Designing a minibinder against DnaJ

One histidine, set in a helix among tyrosine, leucine and phenylalanine side chains, marks this largely hydrophobic site on the molecular chaperone DnaJ from Gammaproteobacteria. Our binder is a 90-residue helical protein. Every structure and every effect on binding described here comes from a prediction model, and none has been measured.

Target sequence: MMDSTASLNRTGETNDSALEALVGRIMDACEALLRTHPEGMSELVMLRTLQGEPWYLFGTIDFSSPAALYPVHFLLFHSLYRQRERLAAESGETIDINALNIRIRPAYNAGQQEAGQHDALHAFYRDLSNHDLGESTINRMLDDFWQGITRPADDELAQACHTLAIDTPPADLATARQAFRRLAMRHHPDRGGSNEQLQALNRAMATVRHHFRGHP

Starting binder: MTEKEQELYEEMALSLVSGAVELAVAKNGGESVYDHFEENFEQLEEYAEENGIPAEVMDALYKIIVESKNLQEALEKLSEFLEELEEEEQ

The two are predicted to dock like this:
């Protein structure tokens, strides 16, 4: 076991330099792709494109193993968050970063919203040490997520429908969405409503969506 | 599994991993994590509709996700369901 005595410890810089060079390649490739697809693309489409010519990044991806998938996902998103920083500094642009749609757009610079405020996701992805989370840490994070998608209690549906002023059970998702939009407009902070009321409407709408997805 | 179903499976896997990170990081926001999951799944349904995947297939995938005990089990069952769907077509 001699690898730790190699210049790796003394020059952890070497490992950092190789990873930084890889991140730089990913950042440049992502910008090239996003510039040619102004409508955006999903994370999957980006990964598949980057695996091929001319980039040959990421290698074979195992989509059936969450622990194997996480480092690939993290490295791409880290690179995207850094590219977002670079675009904001260079051209006043930003990147919408979501698994199903990633795109470059002009920044609507309304102060702190676009200025890289204490966005917890930004801080998480920006920190490369989160790339090397151990399997037990990754599994704990995934377990916490899974517990959080536990279906709501039955009385929560009734409360959500009451909040949206619709019948229980709701007739369909479209009816609930129409009610949500009407109430959200009326209670919007710009019109004298409160963020608390708007968040209550969002929670109610999420509960109704869950019901229509075959809630067991 | 058809090419579109394979792409859907892979999109779901990435969306679930992304959602788990969002929860781990932003859970102090006071909203239930299933609100985030529901928003992501709604986007996935829009993708599926654009690609001709029937809504009842998406309802079945949703049920598999919420009835599974963890992400690994969900991914296994999603894959099995989509493979069975292709066999039934034949």
């Amino acid at each position: 076991m001699m690898d730790s005595t190699a210049s790796l410890n003394r020059t952890g810089e070497t490992n950092d330099s190789a990873l930084e060079a890889l991140v730089g390649r990913i950042m440049d490739a992502c910008e090239a792709l996003l510039r040619t697809h102004p409508e955006g693309m999903s994370e999957l489409v980006m990964l598949r494109t980057l695996q091929g010519e001319p980039w040959y990044l990421f290698g074979t991806i195992d989509f059936s193993s969450p622990a194997a998938l996480y480092p690939v996902h993290f490295l791409l998103f880290h690179s995207l968050y850094r590219q977002r920083e670079r675009l904001a500094a260079e051209s006043g642009e930003t990147i919408d970063i979501n698994a199903l749609n990633i795109r470059i757009r002009p920044a609507y610079n309304a102060g702190q919203q676009e200025a890289g405020q204490h966005d917890a996701l930004h801080a998480f992805y920006r920190d490369l040490s989160n790339h090397d989370l151990g399997e037990s840490t990754i599994n704990r994070m995934l377990d916490d997520f899974w517990q959080g998608i536990t279906r709501p209690a039955d009385d929560e549906l009734a409360q959500a429908c009451h909040t949206l002023a619709i019948d229980t059970p709701p007739a369909d998702l479209a009816t609930a969405r129409q009610a949500f939009r009407r109430l959200a407009m009326r209670h919007h902070p710009d019109r004298g409503g409160s963020n608390e009321q708007l968040q209550a409407l969002n929670r109610a709408m999420a509960t109704v969506r869950h019901h229509f997805r075959g809630h067991p | 599994m058809t090419e579109k179903e394979q792409e859907l499976y892979e999109e779901m896997a990435l969306s679930l991993v992304s959602g788990a990170v969002e929860l781990a990081v932003a859970k102090n926001g006071g909203e239930s994590v299933y609100d985030h999951f529901e928003e992501n799944f709604e986007q996935l349904e829009e993708y599926a509709e654009e690609n001709g995947i029937p809504a009842e297939v998406m309802d079945a995938l949703y049920k598999i996700i919420v009835e599974s005990k963890n992400l690994q089990e969900a991914l296994e069952k999603l894959s099995e369901f989509l493979e069975e769907l292709e066999e039934e077509e034949q």

That histidine is the target's His73. The binder lays its first helix across it, with Leu14 and Val17 against the hydrophobic surface and Glu10 paired with the target's Arg48. Each candidate is made from the current lead and compared with it, and edited positions are always the binder's.

The first candidate changes tyrosine 62 to phenylalanine in helix 3, and predicted affinity holds level. Tyrosine hydrogen-bonds to the target's His210 and leans on Arg213, while phenylalanine finds no lasting partner. Those contacts seem to count for little. The starting design stays in front.

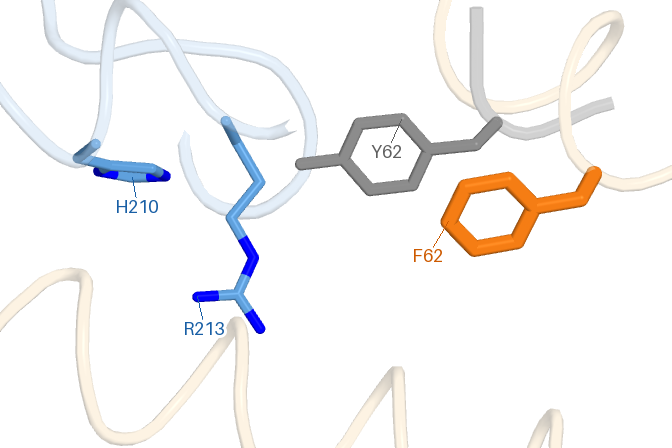
Tyrosine 62 to phenylalanine near the target's His210 and Arg213, with the old side chain gray, the new one orange and target residues blue. Dashes in these pictures mark polar contacts in a single prediction; a bond that most other predictions lack is treated as absent in the text.

With serine 18 to aspartate in helix 1, computed binding goes up. Serine only grazes the target's His73, Phe77, Ala99 and Tyr125, whereas aspartate settles against His73 and Ala99. A somewhat larger polar group probably fills this spot better and may suit the histidine. This becomes the current lead.

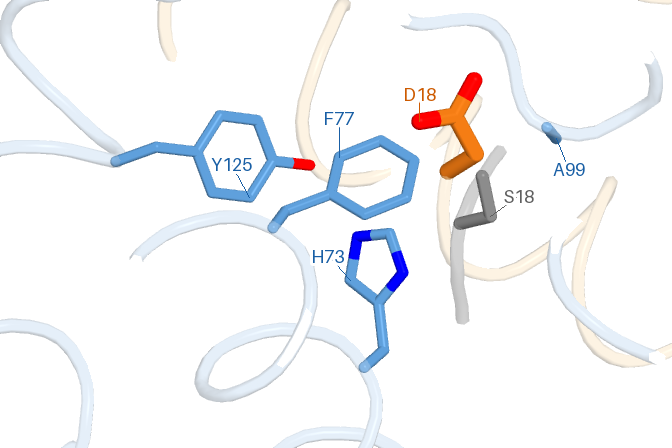
Serine 18 to aspartate among the target's His73, Phe77, Ala99 and Tyr125.

Next come alanine 13 to serine in helix 1 and glutamine 43 to alanine in helix 2, and the predicted effect is negative. Alanine 13 hardly reaches the target's Phe63 and Leu69; serine packs on Phe63 and hydrogen-bonds to its backbone. Position 43 still meets the target's Leu100, but two salt bridges to its Arg177 disappear elsewhere. Neither edit can be blamed alone, and the pair is dropped.

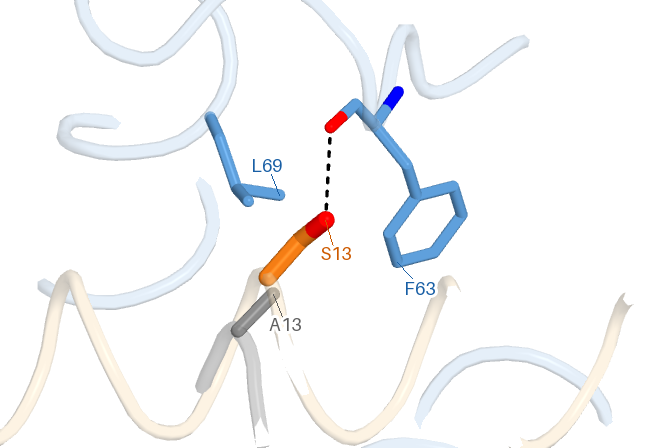
Alanine 13 to serine beside the target's Phe63 and Leu69.

Tyrosine 62 to methionine together with glutamate 67 to phenylalanine, both in helix 3, leaves computed binding about the same. The binder shifts, and these positions trade the target's Arg209, Arg213 and Gly214 for the hydrophobic Ile149 and Trp146. The exchange brings no apparent advantage, so the current lead stands.

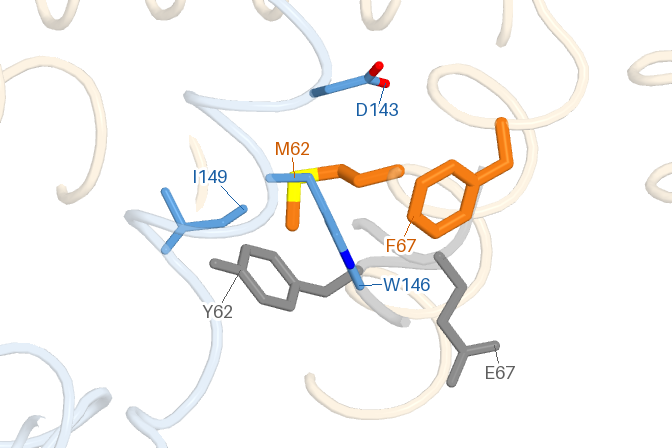
Tyrosine 62 to methionine and glutamate 67 to phenylalanine near the target's Trp146 and Ile149, with the old binder laid onto the new pose.

Changing serine 15 to alanine in helix 1 makes the binder more likely to bind, by the model. Serine brushes the target's Ala99 and Leu100, and alanine just brushes Ala99, but the binder's Asp18 gains a hydrogen bond to the Ala99 backbone. Alanine favors a helix and brings no hydroxyl to this nonpolar loop, which may help its neighbor seat. The edit is carried forward.

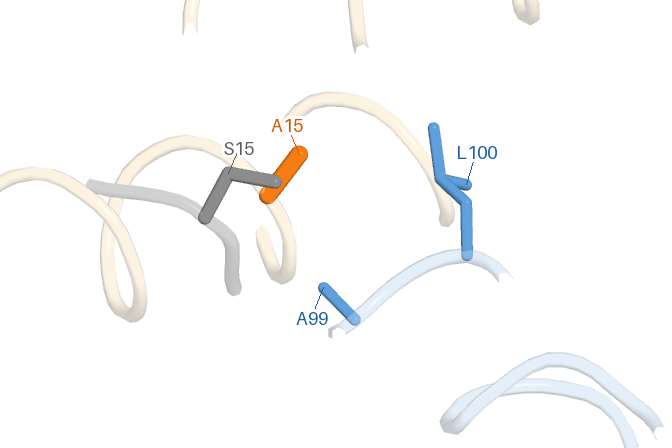
Serine 15 to alanine facing the target's Ala99 and Leu100.

For leucine 23 to valine, also in helix 1, predicted affinity falls steeply. Both side chains touch the target's Phe145, yet the binder moves and its Asp18 loses that new hydrogen bond. The local contact does not explain so large a loss; valine's shorter, beta-branched side chain may support the helix less well. Leucine stays.

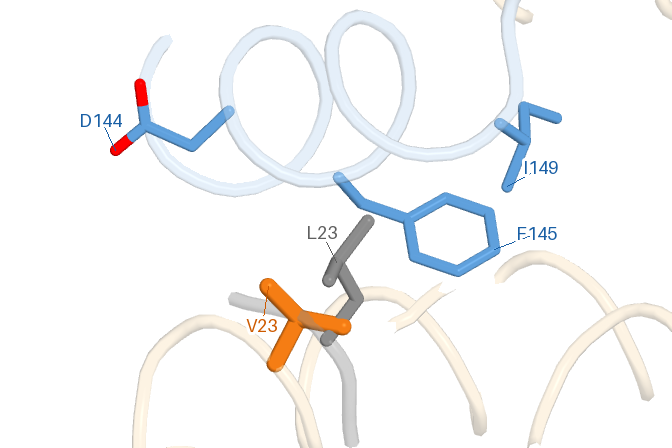
Leucine 23 to valine near the target's Asp144, Phe145 and Ile149.

Alanine 13 to serine returns, now with glutamate 22 to threonine in the same helix, and computed binding goes up. The binder repositions, taking residue 13 from the fringe of the target's Phe63 and Leu69 onto Pro66. Threonine keeps glutamate's contact with the target's Leu121 without putting a charge against it. The binder's Ala15, Val17 and His36 also pick up the target's Leu100, Pro66 and His118, respectively. The credit cannot be divided, and both edits enter the current lead.

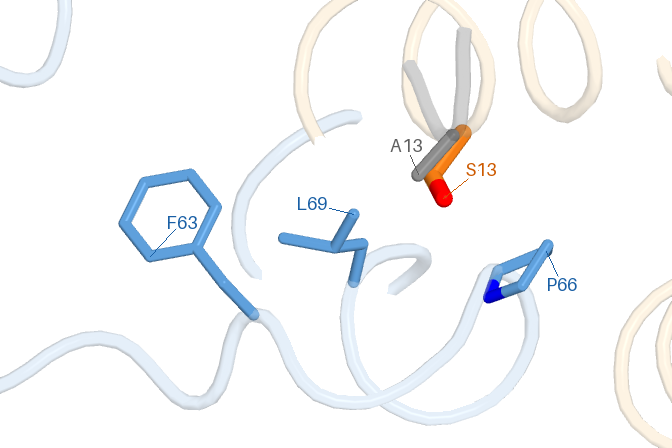
Alanine 13 to serine with the target's Phe63, Pro66 and Leu69.

Glutamate 7 to lysine, early in helix 1, has a neutral predicted effect. Either residue only skims the target's Leu44, so charge probably matters little this far out. Glutamate is retained.

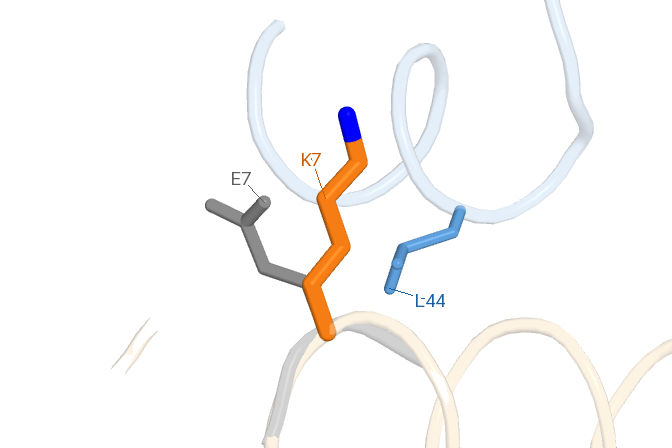
Glutamate 7 to lysine beside the target's Leu44.

When serine 13 goes to tryptophan, the design is less likely to bind, by the model. The indole keeps the contact with the target's Pro66 and adds Trp146, but the binder is displaced: its Val17 leaves Pro66 and Tyr70, and its Asp18 leaves Phe77. The bulk seems to cost more than it adds, and the edit is discarded.

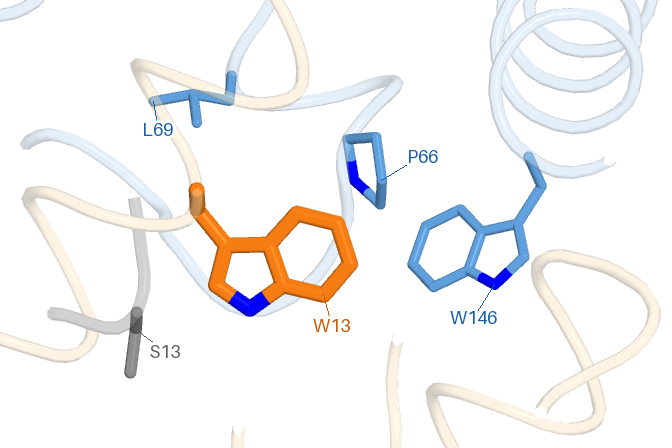
Serine 13 to tryptophan near the target's Pro66, Leu69 and Trp146, with the old binder laid onto the new pose.

Glutamate 10 to glutamine in helix 1 leaves predicted affinity essentially unchanged. Packing on the target's Leu44 and Phe63 survives, and the salt bridge to Arg48 becomes a hydrogen bond. A neutral polar group of equal length appears sufficient, though the current lead keeps glutamate.

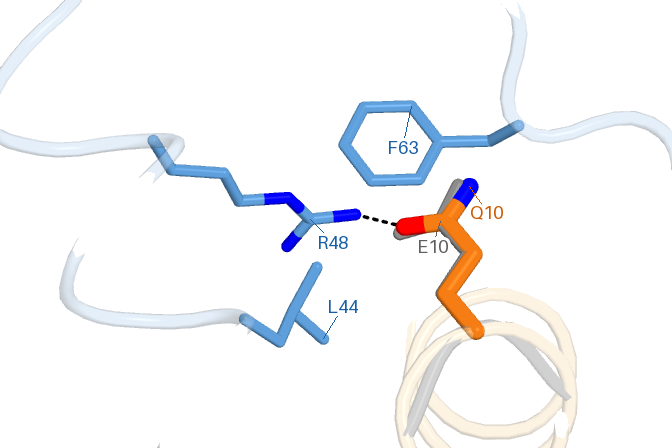
Glutamate 10 to glutamine with the target's Leu44, Arg48 and Phe63.

With serine 13 to valine, computed binding goes down sharply. Valine loses the target's Pro66 and scarcely reaches Phe63 and Leu69. As with tryptophan, the binder moves, parting its Val17 from Tyr70 and its Asp18 from Phe77. This position seems to need a small residue for the helix to lie as it does, so serine remains.

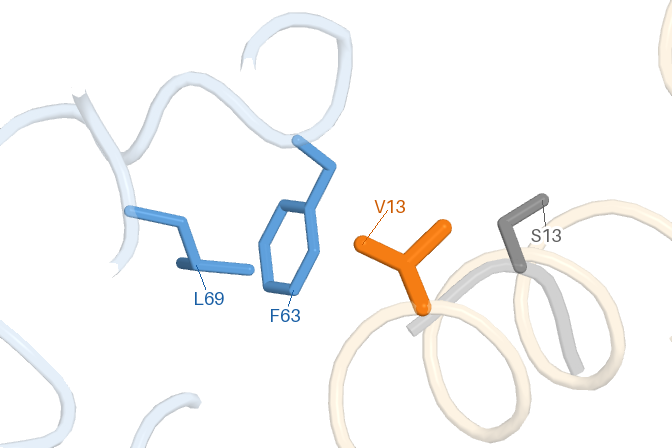
Serine 13 to valine near the target's Phe63 and Leu69, with the old binder laid onto the new pose.

Histidine 36 to arginine in helix 2 makes no real difference to computed binding. Arginine still rests on the target's Leu121 and swaps packing on His118 for a salt bridge to Asp119. It looks like an even trade and is not adopted.

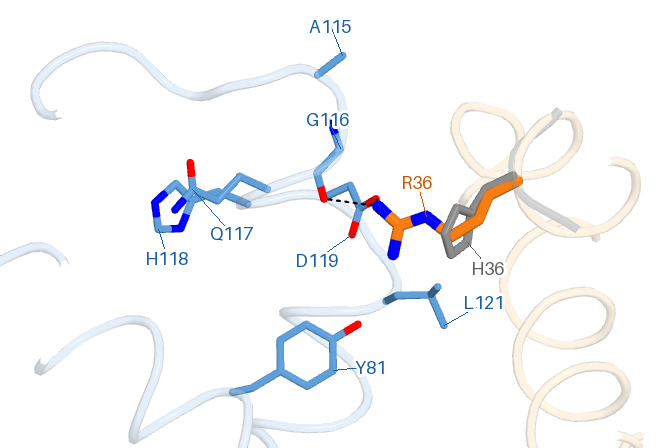
Histidine 36 to arginine beside the target's His118, Asp119 and Leu121.

The predicted effect of valine 17 to asparagine, midway along helix 1, is strongly negative. Valine nestles among the target's Pro66, Tyr70 and His73. Asparagine offers only a hydrogen bond to the Pro66 backbone, and the binder slips, losing its contacts with Leu100 from Ala15 and with Phe77 from Asp18. One polar bond apparently cannot replace nonpolar packing against three rings. Valine is kept.

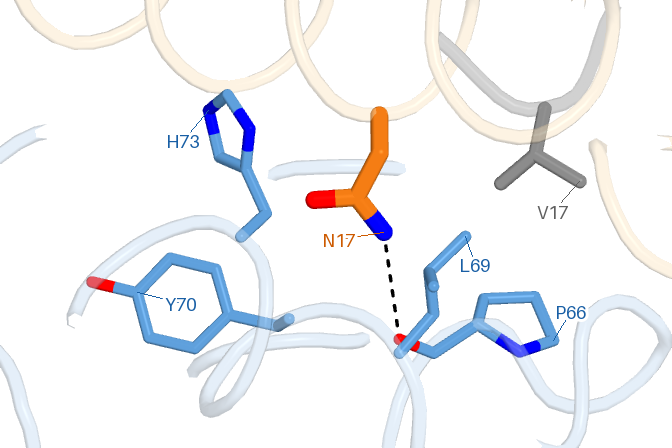
Valine 17 to asparagine among the target's Pro66, Leu69, Tyr70 and His73, with the old binder laid onto the new pose.

On changing asparagine 40 to arginine in helix 2, predicted affinity falls. Asparagine is barely in reach of the target's Asn98, while arginine packs on it and hydrogen-bonds to the Ile97 backbone. The binder's Asp18 does come off the target's Phe77, but the contacts give no clear reason for the loss. The current lead is unchanged.

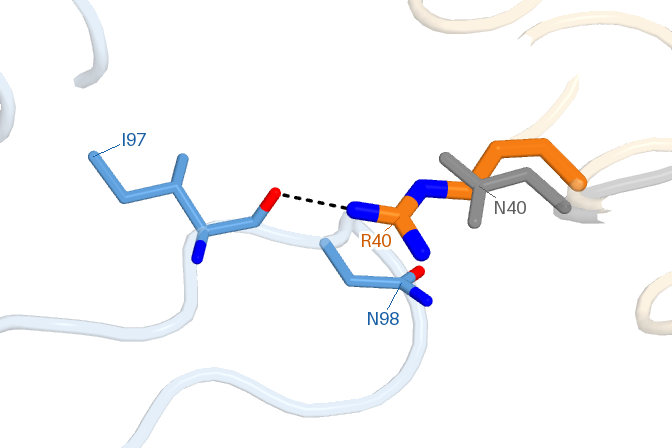
Asparagine 40 to arginine near the target's Ile97 and Asn98.

Serine 32 to glutamate, in helix 2, leaves the design about as likely to bind, by the model. Serine has no consistent partner and glutamate only grazes the target's His118, so the position is probably too peripheral to matter. Serine stays.

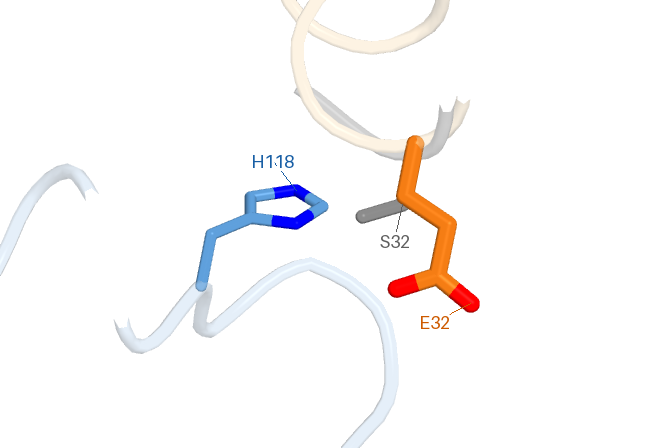
Serine 32 to glutamate near the target's His118.

With leucine 14 to aspartate in helix 1, predicted affinity falls a long way. Leucine sits against the target's Glu43, Leu44, Leu47 and Leu69; with aspartate, the model cannot place the binder with confidence. Burying a carboxylate among leucines and beside a glutamate is the likely penalty. The edit is rejected.

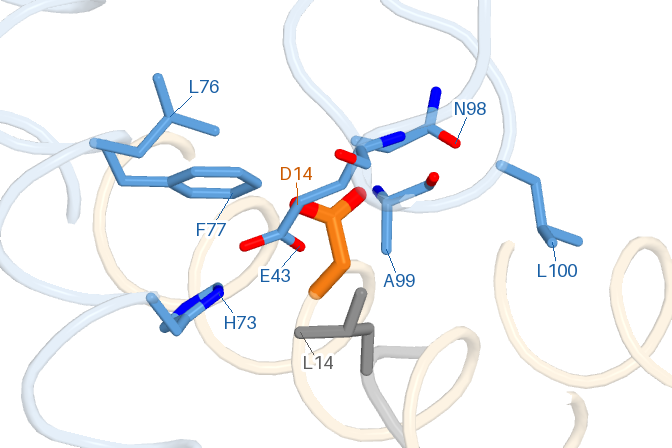
Leucine 14 to aspartate near the target's Glu43, His73 and Leu100, with the variant laid onto the earlier design's pose.

The best design overall carries serine 18 to aspartate, serine 15 to alanine, alanine 13 to serine and glutamate 22 to threonine. It is far more likely to bind than the start, by the model, and its interface is predicted with confidence.

Final binder: MTEKEQELYEEMSLALVDGAVTLAVAKNGGESVYDHFEENFEQLEEYAEENGIPAEVMDALYKIIVESKNLQEALEKLSEFLEELEEEEQ

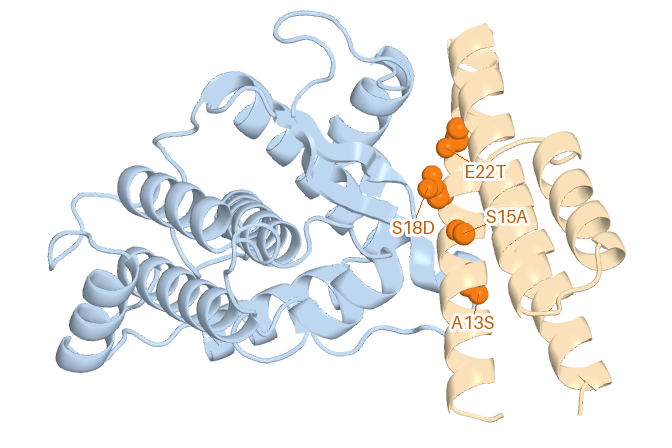
The final complex, with the target pale blue, the binder pale orange and side chains that differ from the start as orange spheres.

For this target, the predictions favor a first helix with a hydrophobic spine: Leu14 against the target's Leu44, Leu47 and Leu69, and Val17 against its Pro66, Tyr70 and His73. The binder's Val21 and Val25 extend that spine toward the target's Phe124, and the leucines of helix 4 cover Pro66 and Tyr70, though these are not varied here. Beside the spine, the model prefers small residues at binder positions 13 and 15, and aspartate at 18 to meet the target's Phe77 and the Ala99 backbone. Threonine serves at 22, and either glutamate or glutamine at 10 can engage the target's Arg48.

The predictions argue against polar replacements at 14 and 17, bulky or branched ones at 13, valine at 23 and arginine at 40. New charges at rim positions 7, 32 and 36 bring no predicted gain, and an added hydrogen bond seems worth little if the first helix loses its seat.